Shaping a minibinder for immunity protein Imm1

How can a small protein satisfy an exposed strand edge, hydrophobic side chains and a cluster of acidic residues all at once? This site on Imm1, an immunity protein from Clostridiaceae, poses that problem to a 79-residue minibinder. Every structure and effect on binding here is computed, not measured in a laboratory.

Target sequence: MDFSSLVLMEKDIKTNQFIKEMGSFAVNEGAEYITKFYYDGEKVNIFFDTNRDVEEWEFYAIYDLFDGSAFEENGFILEEVDDEYNPTWVLKFDYIEEHNKMEEKIQLACEIIEEEMNKVFENIKNKEEEYKE

Starting binder: MSKRKPSKKKTAYVPQEITVDYELNGEPKTKTFIMFLDPVQYEEGEEVDEEEVKRENLELAEQVVERFLKEVEEENKKQ

This is the structural model for those sequences.
Amino acid sequence: MDFSSLVLMEKDIKTNQFIKEMGSFAVNEGAEYITKFYYDGEKVNIFFDTNRDVEEWEFYAIYDLFDGSAFEENGFILEEVDDEYNPTWVLKFDYIEEHNKMEEKIQLACEIIEEEMNKVFENIKNKEEEYKE
Amino acid sequence: MSKRKPSKKKTAYVPQEITVDYELNGEPKTKTFIMFLDPVQYEEGEEVDEEEVKRENLELAEQVVERFLKEVEEENKKQ
């Protein structure tokens, strides 16, 4: 709890304009992967990527081997984001009005991101020749 | 194997860190906020002036700080 807090803004997706501040929430390990964070009027969106530029073979390997099941088991919708330089995903979940519960949900997302990122980078270490085709 | 291909365009995500020193019930404290504002799209090989992006978003950052300090002030009045 002595880490940074993320500011959640509401964004009008039609105009791409920020509307208002929804609040700020403490995060933990894994937050370094987060690239966007906003409420779209229906769902909270957390975008995350690899937190580094990856090689082309790594791009394909990471998308193939990344395991999103823990997100879905914990009430997140996970989607791949098209047209990005590095592998990128978005987590979506319904807005939670109780601040402490929203904060716990965001922290859970960070924990799963950290764990799954560490696993996928370990799992691809022997895959270079397989994905350079 | 994923059929997605890497984009040639990068998005510069320049989150703005805002550190606020404050006092709560006589005790000095520090809080850091991270804001994810409008990203900048660029071609590979172009440079992004990250300090200019941060400068363009200072008004939003000031609003976050002002709201936070007001909340701290109200909490200090409850003593």

Each step mutates the binder and is judged against the reference, the best design so far.

Binder T32 pairs its backbone with target S5, while binder R67 forms a salt bridge with target E21. Is T32N with R67N an improvement?

Prediction: No, roughly equal. N32 keeps the pairing and hydrogen-bonds to target S4, and N67 hydrogen-bonds to target E21. Gain and loss may cancel, and neither mutation is kept.

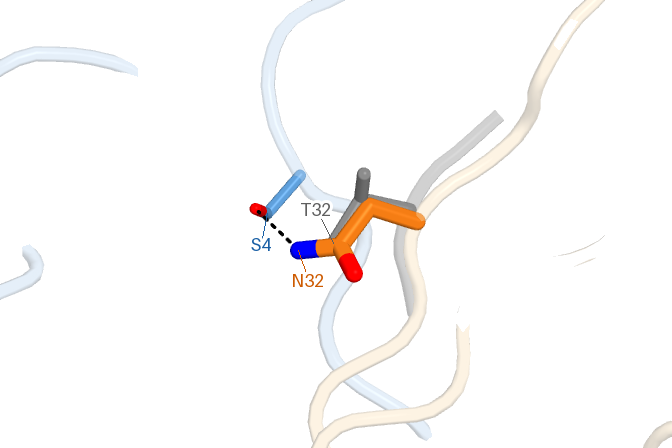
T32N beside target S4, with the old side chain gray, the new one orange and target residues blue. Only one of the repeated predictions is pictured each time, with dashes for its possible hydrogen bonds; a bond that most other predictions lack is treated as absent in the text.

Binder F36 nestles among target L6, I34, T35, K36 and F37. What verdict would you give F36D?

Prediction: Strongly unfavourable; binding falls sharply. No reliable bound arrangement emerges, probably because a small, charged side chain cannot replace a ring in this largely nonpolar setting.

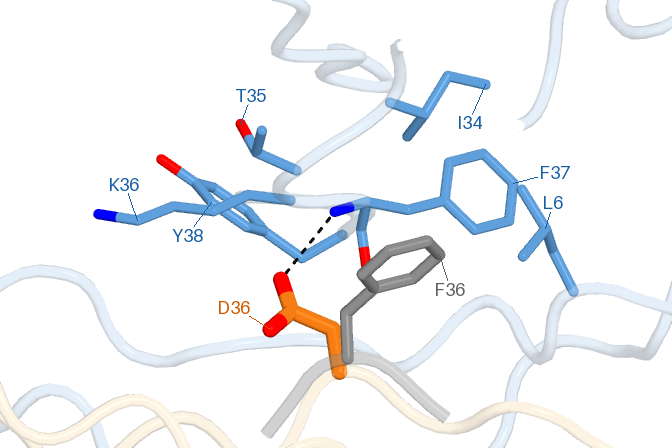
F36D among target L6, I34, T35, K36, F37 and Y38.

Binder L37 grazes target F18, and V64, in the binder's helix, rests on target V7. Would L37I with V64N make binding worse or better?

Prediction: Much worse. The binder cannot be placed with confidence. A polar amide may suit target V7 poorly, but either mutation could be responsible.

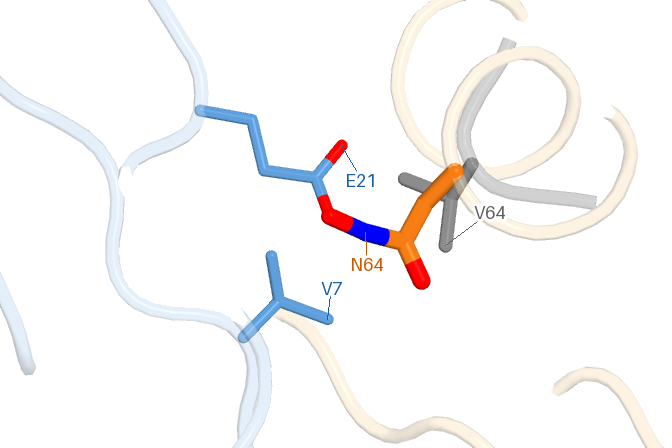
V64N near target V7 and E21.

Binder R4 lies against target F59 and Y63 and forms salt bridges with target E80 and D82. Does R4K improve on the reference?

Prediction: No, it is on par. K4 only brushes target F59 and Y60, and binder P6 and S7 lose contacts. Binder K3, however, takes over both salt bridges, which plausibly compensates.

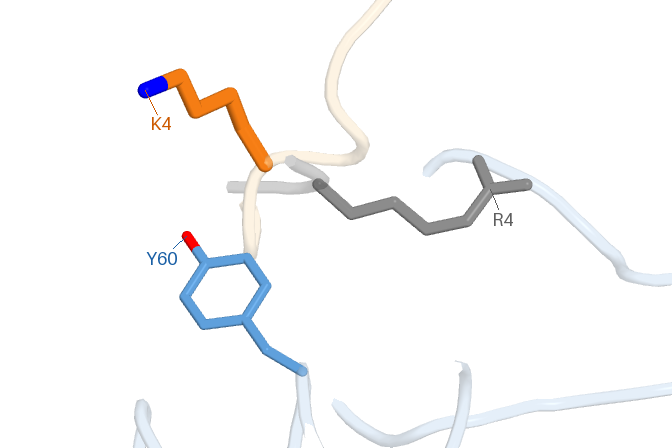
R4K near target Y60, with the old binder laid onto the new pose.

Binder loop residue E44 leans on target Y85 and hydrogen-bonds to it. Would you expect an improvement from E44F?

Prediction: No, a step backward. The placement becomes uncertain. Phenylalanine cannot supply glutamate's hydrogen bond, which may contribute.

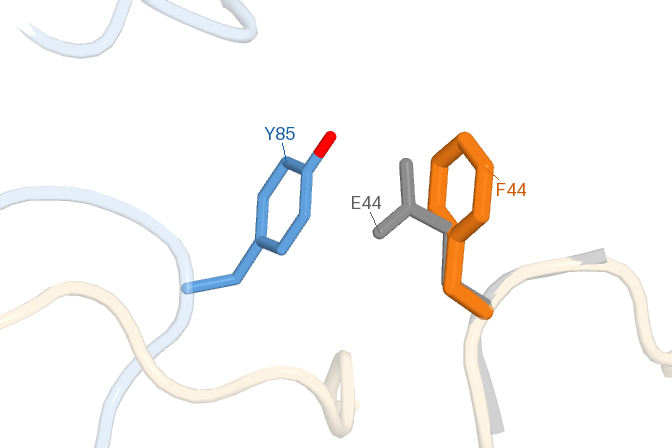
E44F beside target Y85.

Binder K10 pairs its charge with target D53 and touches target Y85. What is your verdict on K10R?

Prediction: Neutral; binding is flat. R10 keeps both contacts and hydrogen-bonds to target Y85, while binder E44 loses its own bond there. Either positive side chain seems to serve.

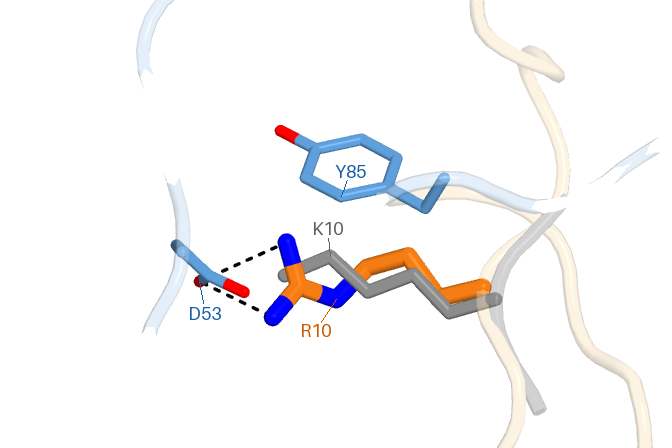
K10R with target D53 and Y85.

In the binder's helix, V53 has no lasting target contact, and V64 sits on target V7. Would V53I with V64T bind worse or better?

Prediction: Better. I53 also lacks steady contact, and T64 only skims target V7 and E21. Elsewhere, binder Y13 and D38 gain hydrogen bonds to target D49 and N16 respectively, and binder M35 reaches target M9, though binder E44 loses its hydrogen bond. The binder may settle differently, but neither mutation can be credited alone. Both enter the reference.

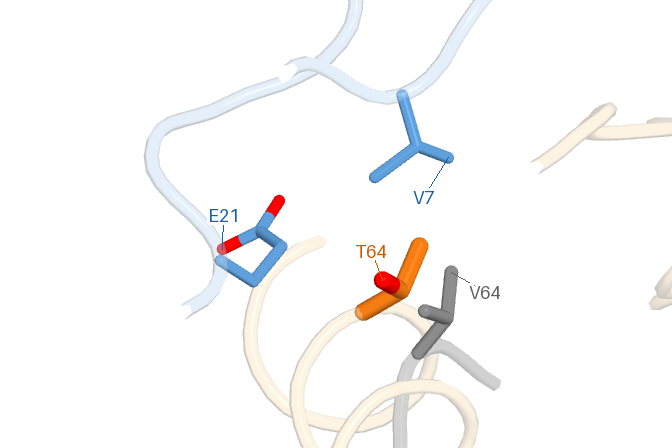
V64T near target V7 and E21.

Binder helix residue N57 just reaches target F18. Is N57Y an improvement?

Prediction: No, it is a step backward. Y57 lies against target F18, but binder Y13 loses its bond to target D49. The added bulk may disturb the fit.

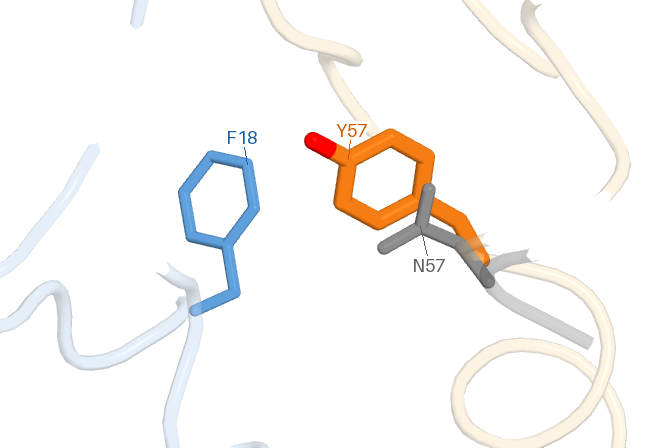
N57Y beside target F18.

Binder L60 touches target M9 and K20, about a helical turn from where binder N57 grazes target F18. Would N57Y with L60Y improve on the reference?

Prediction: No, a setback. Y60 touches target M9 and hydrogen-bonds to the backbone of target F18, while Y57 has no steady partner. Binder Y13 and M35 lose target D49 and M9 respectively. Both variants with Y57 fare worse, casting suspicion on it.

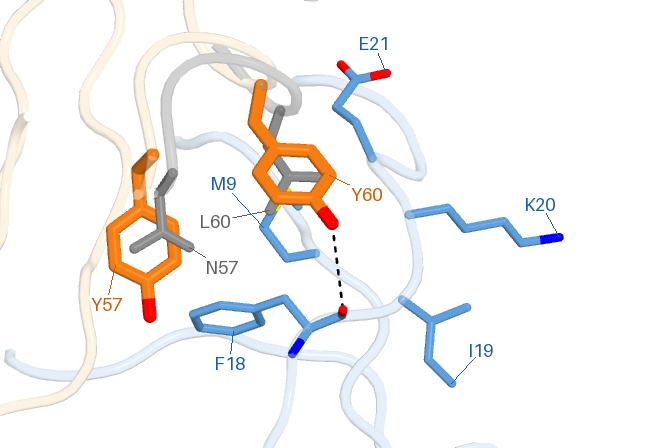
L60Y and N57Y with target M9, F18, I19, K20 and E21.

Binder Q16 has no steady target contact, and binder K31 hydrogen-bonds to target S5. How would you judge Q16L with K31Q?

Prediction: Favourable; binding goes up. Q31 keeps that bond and adds one to the backbone of target F3. An amide, both donor and acceptor, may suit this strand edge, although L16 could help the fold without contacting the target. Both are carried forward.

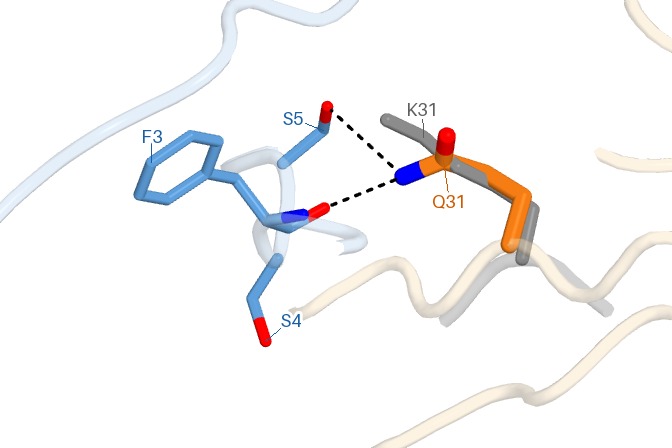
K31Q beside target F3, S4 and S5.

Binder helix residue Q63 lightly touches target E21. Would Q63R make binding worse or better?

Prediction: Neither. R63 finds no lasting partner, so nearby opposite charges do not guarantee a salt bridge. Binder Y13 loses its bond to target D49 here too, so that loss alone is unlikely to explain earlier setbacks.

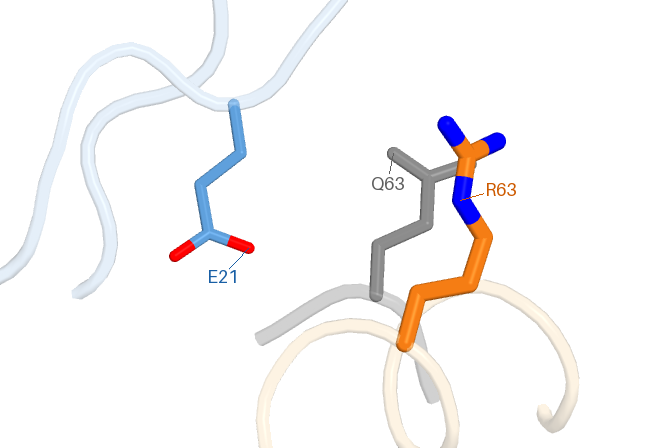
Q63R near target E21.

Binder K5 skims target F59, Y60 and E84, and binder Q41 hydrogen-bonds to the backbone of target D83. Is K5N with Q41H an improvement?

Prediction: No, it is on par. Both new residues make only glancing contact. Several polar links disappear, while binder T64 settles against target E21. The contacts do not readily explain the even result.

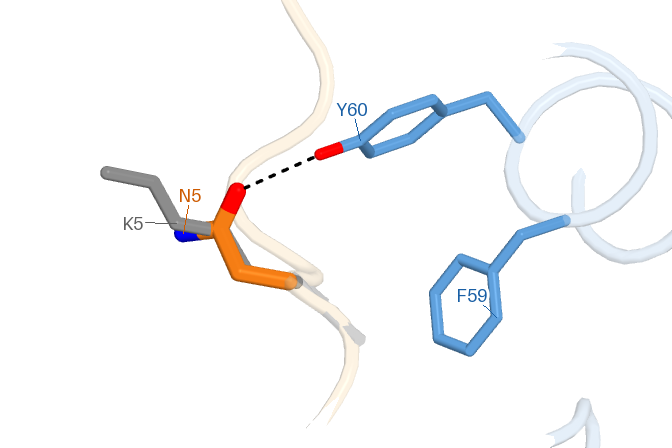
K5N near target F59 and Y60.

Binder P6 rests on the helix rings of target F59 and Y60. Do you expect P6R to beat the reference?

Prediction: No, roughly equal. R6 lies along target F59 and Y85 and hydrogen-bonds to the backbones of target V54 and Y85. The cost of ordering a flexible side chain may offset these bonds.

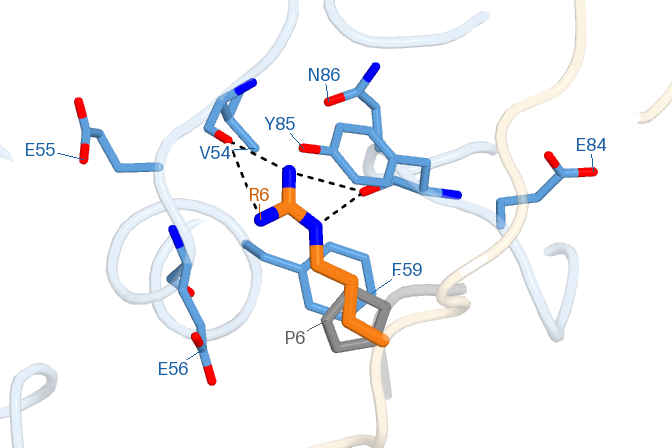
P6R among target V54, E55, E56, F59, E84, Y85 and N86.

Binder strand residue T30 scarcely meets target D2. What verdict would you give T30K?

Prediction: Neutral; binding is flat. K30 makes equally faint contact, so its charge apparently finds little use.

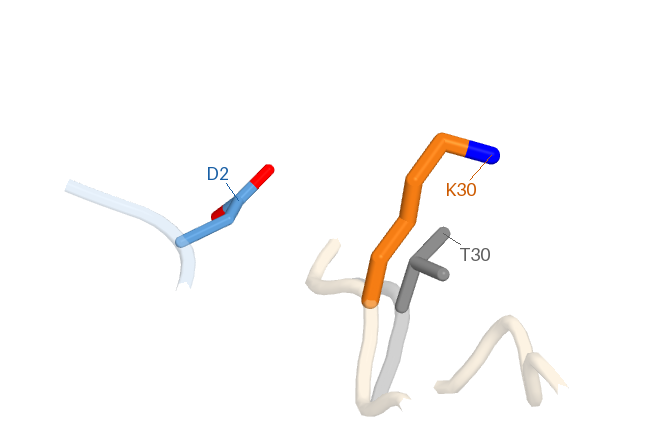
T30K near target D2.

Binder loop residue L37 brushes target F18. Would L37V be worse or better for binding?

Prediction: Neither better nor worse. V37 still brushes that ring, though binder Y13 and M35 each lose a contact. This tolerance of branching hints that V64N was the costlier partner of L37I.

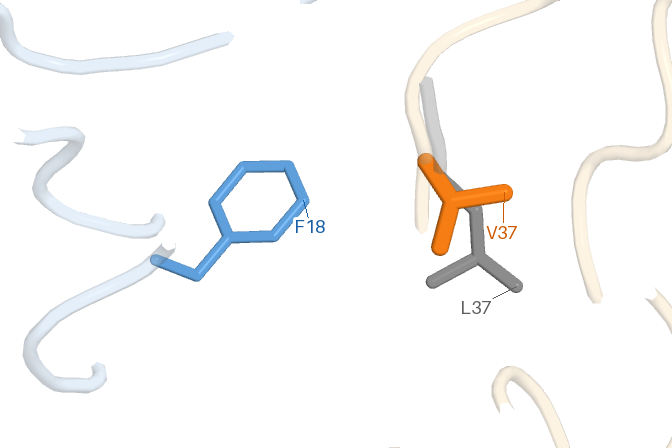
L37V beside target F18.

In the present reference, binder L60 lies on target F18, and binder T30 grazes target D2. Is T30R with L60V an improvement?

Prediction: No, it is a step backward. R30 stays peripheral, V60 touches target M9 instead of F18, and binder Y13 loses its bond to target D49. Valine's shorter reach is a likely cause, though it is not tested alone.

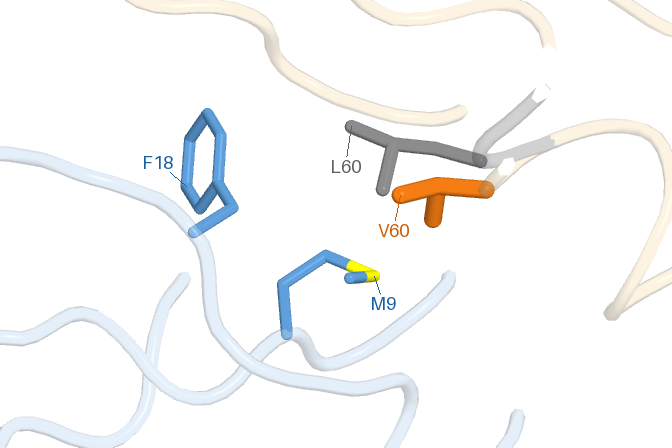
L60V with target M9 and F18.

Binder L60 therefore still rests on target F18. Would L60Y by itself improve on the reference?

Prediction: Yes, an improvement. Y60 spans target M9 and F18, while binder T32 and M35 gain contact with target S4 and F18 respectively. The broad ring probably covers this hydrophobic patch more fully. Its earlier setback may reflect N57Y, although the reference has also changed since. L60Y is kept.

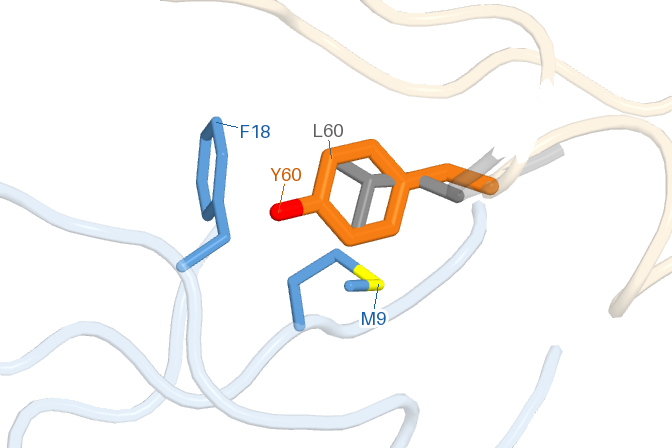
L60Y with target M9 and F18.

The best design overall carries Q16L, K31Q, V53I, L60Y and V64T, and is predicted to bind far better than the start.

Final binder: MSKRKPSKKKTAYVPLEITVDYELNGEPKTQTFIMFLDPVQYEEGEEVDEEEIKRENLEYAEQTVERFLKEVEEENKKQ

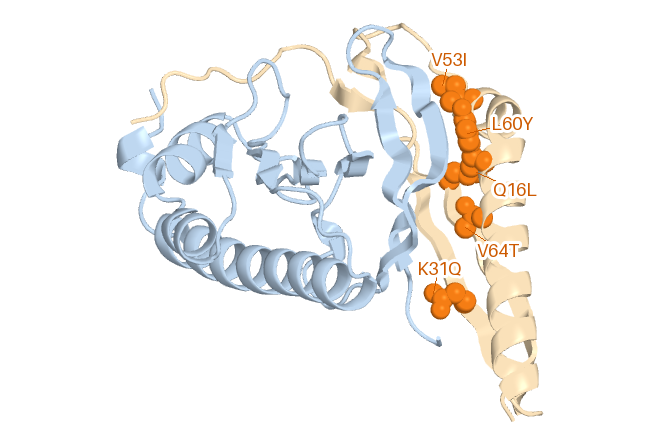
The whole final complex, target pale blue and binder pale orange, with side chains that differ from the start as orange spheres.

What, then, does this target want? The predictions favour a binder strand whose residues 32 and 34 pair with the backbone of target S5 and V7, followed by a hydrophobic ring at binder position 36. They favour tyrosine at binder position 60, joining binder M35 over target M9 and F18. In the final model, binder Q31 and T64 offer neutral hydrogen bonds to target S5 and E21, but their benefits are seen only alongside L16 and I53 respectively.

The modelled interface also places positive side chains near binder position 4, for target E80 and D82, and at binder position 10, for target D53; lysine and arginine perform similarly. Added positive charge at binder positions 6, 30 or 63 brings no predicted gain. The predictions argue against aspartate at binder position 36, phenylalanine at 44 and tyrosine at 57, and more tentatively against asparagine at 64 and valine at 60.